Engineer: The target is a tail assembly chaperone from an unclassified Caudoviricetes phage.

Target sequence: MTATLTTLIAQLNEEIPLNDEPITEAEAISDGFPETGDKAKPFLPGRNVSDETFIAALRGAVAAKPNFIYEPSPVLDDSGEPEIGYLTGEPLKQCTYLKKDGLTGDCGVGVALIASGVNPEWLKHREGGSAYSLMQQLGYSRPTLLFADSFQSDQDTGVSWAQALADAEHKLGNATS

Starting minibinder: MSKKEKIKEKLEEKIYQAEIVYYAVKDRVFFIEKKGGDSSSDKENLEKLAKIIESLEKRIKKLEEKVKKL

Here is the predicted structure of the unmutated complex.
Amino acid sequence: MTATLTTLIAQLNEEIPLNDEPITEAEAISDGFPETGDKAKPFLPGRNVSDETFIAALRGAVAAKPNFIYEPSPVLDDSGEPEIGYLTGEPLKQCTYLKKDGLTGDCGVGVALIASGVNPEWLKHREGGSAYSLMQQLGYSRPTLLFADSFQSDQDTGVSWAQALADAEHKLGNATS
Amino acid sequence: MSKKEKIKEKLEEKIYQAEIVYYAVKDRVFFIEKKGGDSSSDKENLEKLAKIIESLEKRIKKLEEKVKKL
């Protein structure tokens, strides 16, 4: 990405005359992830970003378990109690990209990223972040970002993997046609 | 490139810019809430960003519908 988040915010506030208040840098910025492990390379040696590899890997994961309903993990505070979403009043939950071994994909996006050669050490420090953001950092094209985001959103709200994939495929077809 | 195609490309670039900001703020909401903090200001900003993206998408759909009719 060549433009900074500050620049993008300024452009949005200046150029899109919608009825809402401008978004300030302080309200929009998150460098957001913990700094631990940022030295790890994003892809394992000999691997690189490939939209086609990611999409095929996600399709393969779904084909193996089409009726699977993913259950997001509860987010726990320092005392082991569930964190509560401030505005929703509901327990905070997250897609975990990696299983507890820190090496194996857990959610469908995680399985597809590991199969694509993403370095698990890099990925583990981005747990809690959206698939869109971390995959944008990895260099995936926008159609693939929307594909992964659609799948993750459906998966995390109890939609079967087959249906989540079907919805994500529809988004992908629209973005590439 | 036709005038409509140039406008569509410009709108798509603005959508992409807004998406990057949207997901950055969404990630910040998650990490604020993970620490038990107040994310209400950031959630208000997410709603503003979603409306901006929706408005841009509607403009693109109108352009696409005109092209399909040709």

Analyst: All structures and binding effects here are computed, not measured.

Engineer: What happens with D27→G and F30→Y in the binder's first helix?

Analyst: A large predicted loss, with no reliable binding pose. D27 hydrogen-bonds to the target's S130 and S133, which glycine has no side chain to do. F30 sits against the target's V75, L92, Q94 and G128, where an added hydroxyl may fit poorly. Either mutation could be responsible.

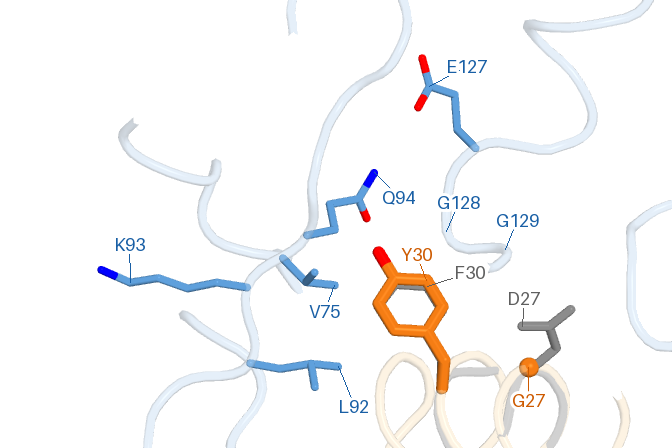
F30→Y and D27→G overlaid on the earlier pose near target V75, L92 and G128, with old side chains gray, new ones orange and target residues blue. In every panel, a dashed line is a polar contact in that particular model; the text goes by what most predictions agree on, which may be fewer bonds.

Engineer: How about Y23→M with D38→N?

Analyst: This mutant is predicted to weaken binding sharply, and its placement is uncertain. The binder's Y23 lies against target Y132 and hydrogen-bonds to target D149, while methionine offers neither ring nor hydroxyl. The loop mutation also removes a charge beside target Y86.

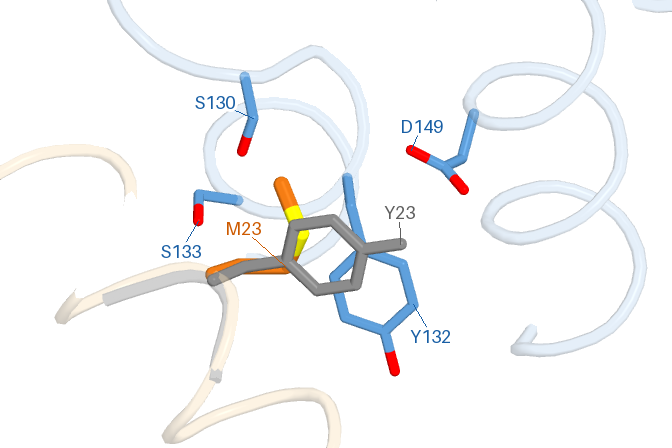
Y23→M overlaid on the earlier pose near target Y132 and D149.

Engineer: And F30→H with N45→F?

Analyst: The predicted loss is large, and no convincing complex forms. Histidine is smaller and more polar than phenylalanine, so it may suit the target's V75 and L92 less well. N45, in the binder's second helix, has no stable target contact to lose, though a bulky replacement could matter.

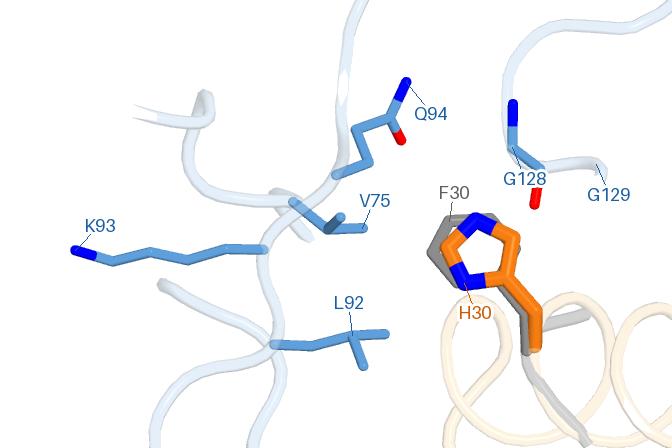
F30→H overlaid on the earlier pose near target V75, L92 and Q94.

Engineer: What do E19→M and E33→L do in the first helix?

Analyst: They are predicted to weaken binding greatly, leaving the pose unresolved. The binder's E19 forms a salt bridge with target R142 and a hydrogen bond with target Y132, and methionine cannot replace that carboxylate. Binder E33 rests on target L92, and its share of the loss is unknown.

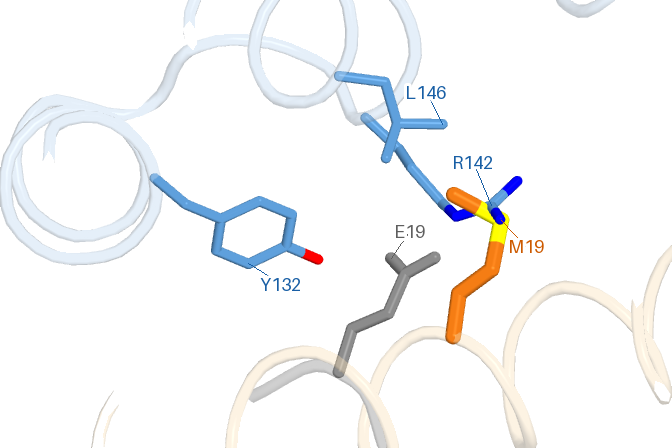
E19→M overlaid on the earlier pose near target Y132 and R142.

Engineer: What about K34→A with K43→Y?

Analyst: A predicted gain, so this becomes the current lead. In the second helix, K43 touches the target's L87, whereas tyrosine reaches both Y86 and L87, plausibly a better partner for these aromatic and aliphatic loop residues. A34 only grazes target V75, which the lysine leaned on, and binder E33 picks up target Y86. Neither mutation can be credited alone.

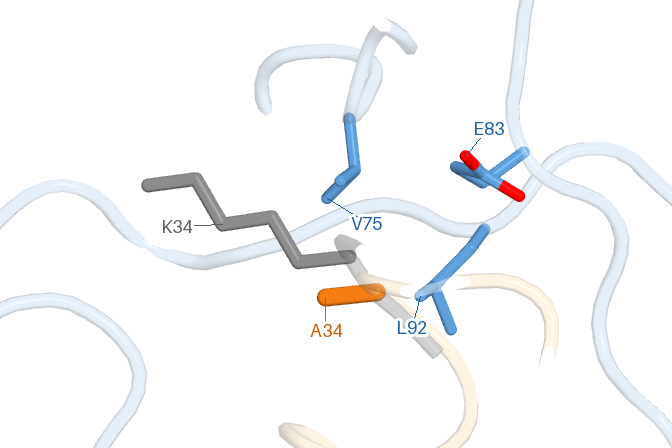
K34→A beside target V75, E83 and L92.

Engineer: On that lead, what follows from E19→T and K48→D?

Analyst: A steep predicted loss, without a dependable pose. Threonine is short and uncharged, so the salt bridge to target R142 cannot form. K48, in the binder's second helix, hydrogen-bonds to the backbone of target L18, and aspartate cannot donate that bond.

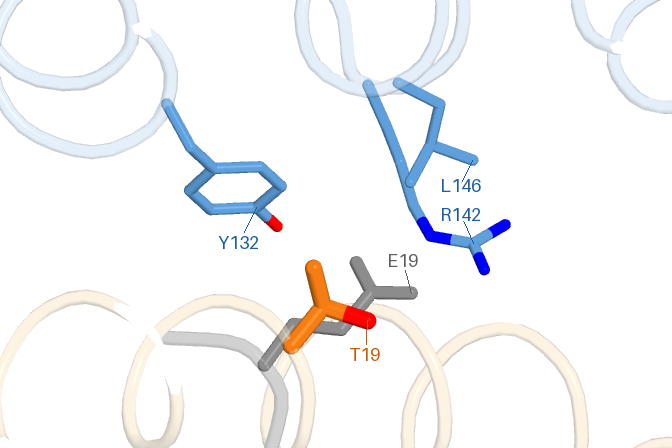
E19→T overlaid on the earlier pose near target Y132 and R142.

Engineer: How does Y23→H with Y43→K fare?

Analyst: Binding is predicted to weaken severely, with no trustworthy placement. Histidine keeps a ring but probably falls short of target D149. The other mutation also removes the tyrosine lying on target Y86 and L87.

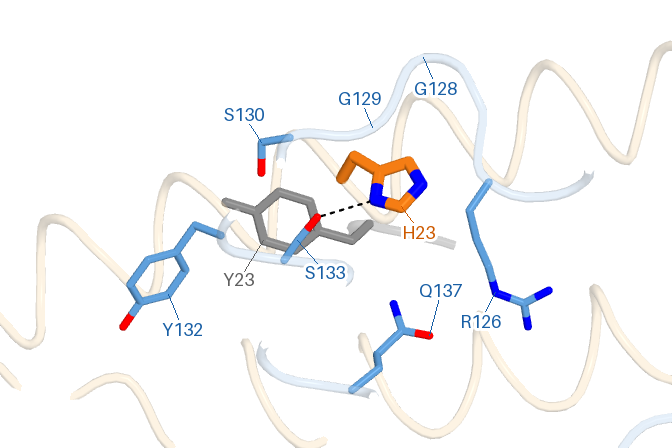
Y23→H near target S130, Y132 and S133.

Engineer: And E19→D with G36→S?

Analyst: That gives a large predicted loss. Yet D19 keeps the bonds to target Y132 and R142, and S36 in the binder's loop still hydrogen-bonds to target E83, as the glycine backbone does. The pose shifts and contacts elsewhere disappear, including the salt bridge from binder K14 to target E15. The shorter acid may pull the helix out of place, but the local contacts don't explain the result.

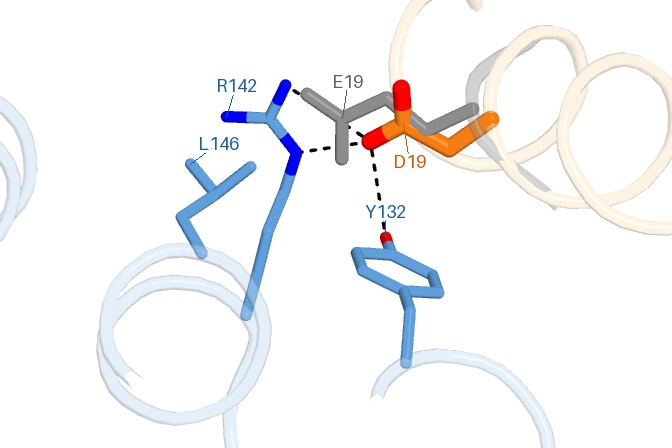
E19→D beside target Y132 and R142.

Engineer: What comes of V25→I and R28→K in the first helix?

Analyst: Predicted binding is essentially unchanged, and the current lead stays. The larger isoleucine gains contact with the target's E27 and A28. Lysine only skims that region, losing arginine's hydrogen bond to the backbone of target E27. The effects may cancel, or this patch may matter little.

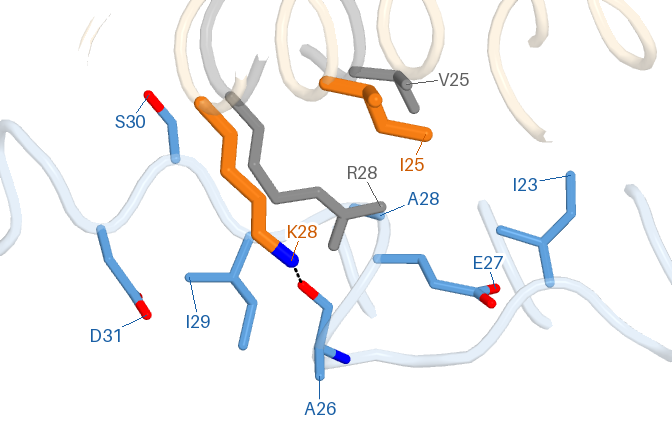
R28→K and V25→I near target E27, A28 and D31.

Engineer: Suppose we make F31→N and Y43→K.

Analyst: The predicted loss is severe, and the binder finds no clear pose. Its F31 lies against the target's G32, F33, P34, G128 and G129, a surface that probably favors a broad ring over a small amide. Losing binder Y43 may contribute too.

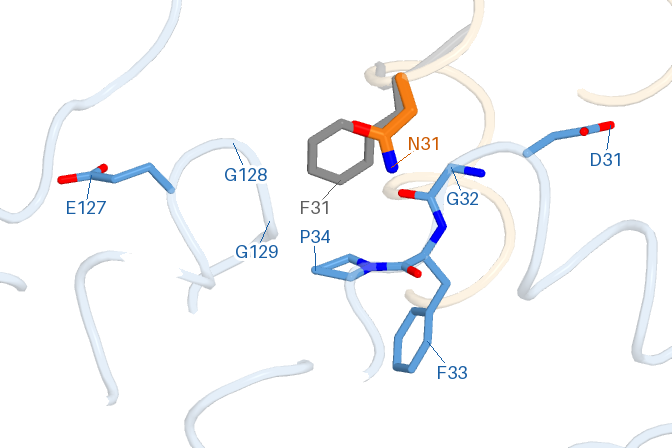
F31→N overlaid on the earlier pose near target F33, P34 and G128.

Engineer: And A24→K with F31→S?

Analyst: This pair is predicted to weaken binding heavily, with no credible pose. Serine cannot cover the surface F31 does. Meanwhile the binder's small A24 faces target L5, where a long, charged lysine may be hard to accommodate.

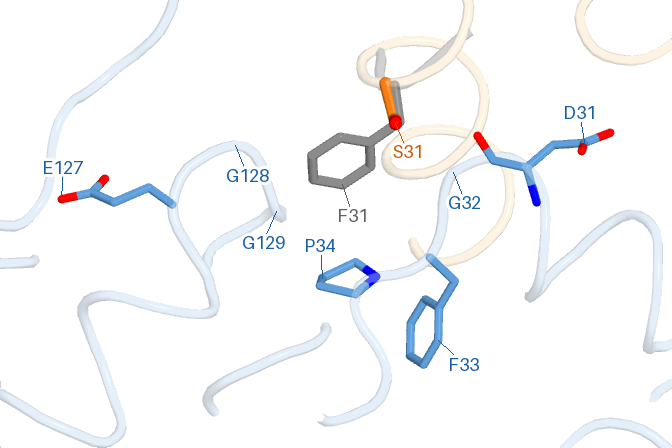
F31→S overlaid on the earlier pose near target F33, P34 and G128.

Engineer: What about I15→Q and A18→E, earlier in that helix?

Analyst: A large predicted loss, with the pose left uncertain. The binder's I15 merely brushes target R142, and its A18 brushes target L12, so lost contacts explain little. Placing a charge beside that leucine may be costly.

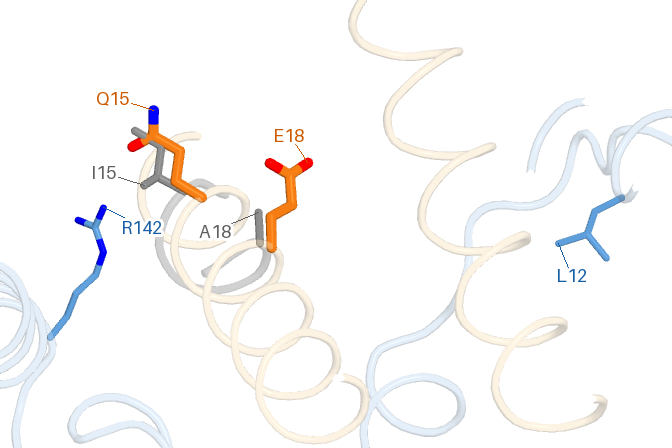
I15→Q and A18→E overlaid on the earlier pose near target L12 and R142.

Engineer: How do G37→K and S39→V in the binder's loop turn out?

Analyst: There is no appreciable predicted change, so neither is kept. Both original residues graze target Y86. Valine rests more fully on that ring, while lysine finds no lasting partner. The pose shifts and binder E33 loses its contact with the same tyrosine, perhaps offsetting the valine.

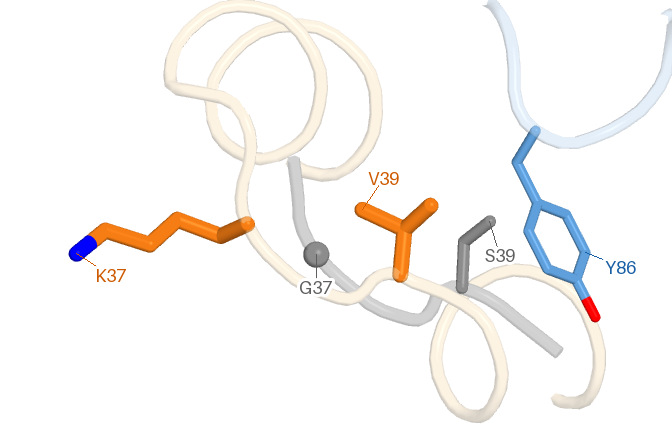
S39→V and G37→K near target Y86.

Engineer: And A18→L with K48→R?

Analyst: Predicted binding stays about level, and the current lead stands. Leucine makes fuller nonpolar contact with target L12 than alanine does. Arginine trades lysine's contacts with the target's L18 and N19, including the hydrogen bond, for I16 and P17. Added contact at one spot need not improve the whole interface.

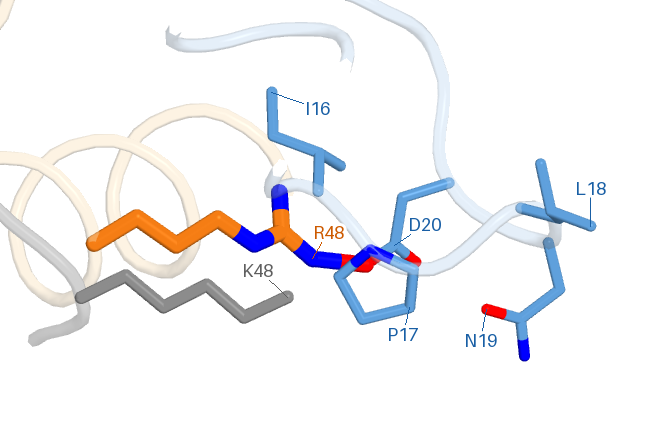
K48→R near target I16, P17, L18 and N19.

Engineer: What happens with F30→M and F31→M?

Analyst: They are predicted to weaken binding drastically, and no pose is well supported. Methionine is still nonpolar, but it is flexible and lacks a flat face. That suggests ring shape matters for at least one of these residues, which both meet target G128.

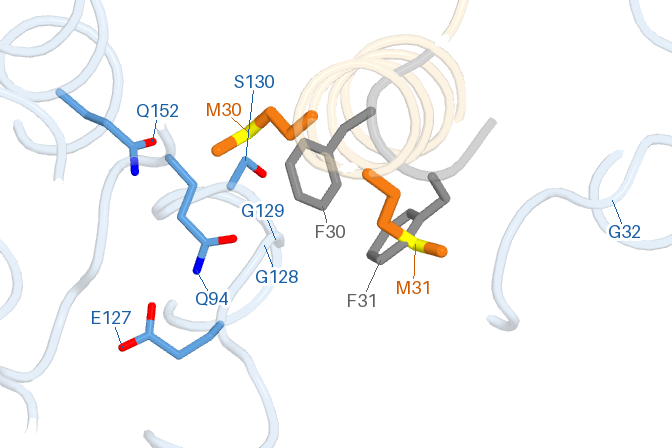
F30→M and F31→M overlaid on the earlier pose near target Q94, G128 and G129.

Engineer: How about L11→M with R28→Q?

Analyst: This mutant is predicted to strengthen binding and becomes the current lead. Binder position 11 has no consistent target contact before or after, and glutamine gives up arginine's contacts with the target's E27, A28 and D31. The pose shifts, bringing binder Y16 onto target Q136, binder V29 onto target L87 and binder L46 onto target Y86. The gain may come from that reseating, though which mutation drives it is unclear.

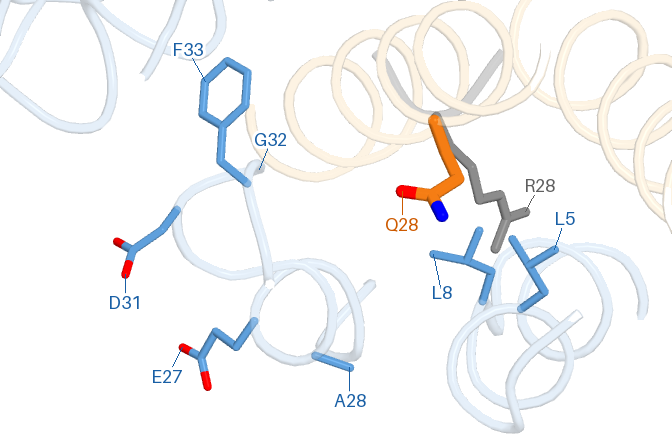
R28→Q near target E27, A28 and D31.

Engineer: Which design is best overall?

Analyst: That one, carrying L11→M, R28→Q, K34→A and K43→Y. It shows a large predicted gain over the start, with a confidently modelled interface.

Final sequence: MSKKEKIKEKMEEKIYQAEIVYYAVKDQVFFIEAKGGDSSSDYENLEKLAKIIESLEKRIKKLEEKVKKL

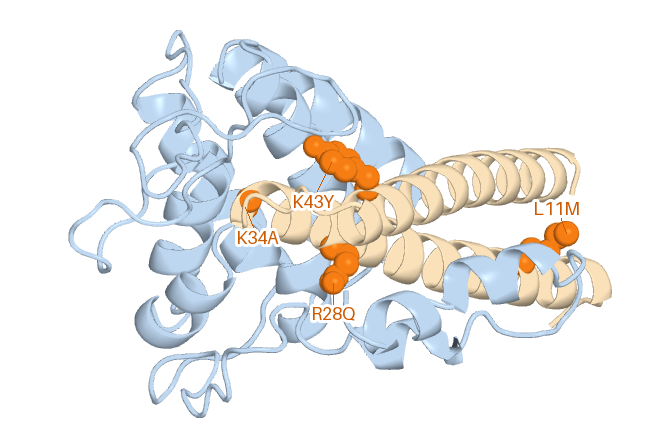
The final complex, with the target pale blue, the binder pale orange and side chains that differ from the start as orange spheres.

Engineer: So what does this target want from a binder?

Analyst: The predictions favor a first helix with precisely placed polar groups: glutamate at 19 for the target's Y132 and R142, tyrosine at 23 for Y132 and D149, and aspartate at 27 for S130 and S133. They also favor two phenylalanines, at binder position 30 against the target's V75, L92, Q94 and G128, and at 31 against F33 and G128. The target's Y86 and L87 appear to suit nonpolar or aromatic partners, such as the binder's V29, Y43, L46 and I53. Binder position 28 needs no lasting contact.

Avoid replacing 19, 23, 27, 30 or 31, even conservatively, and be wary of charges at 18 and 24, which face target leucines. Every mutant doing either shows a large predicted loss, although each carries two mutations, so the case for any single position remains an inference.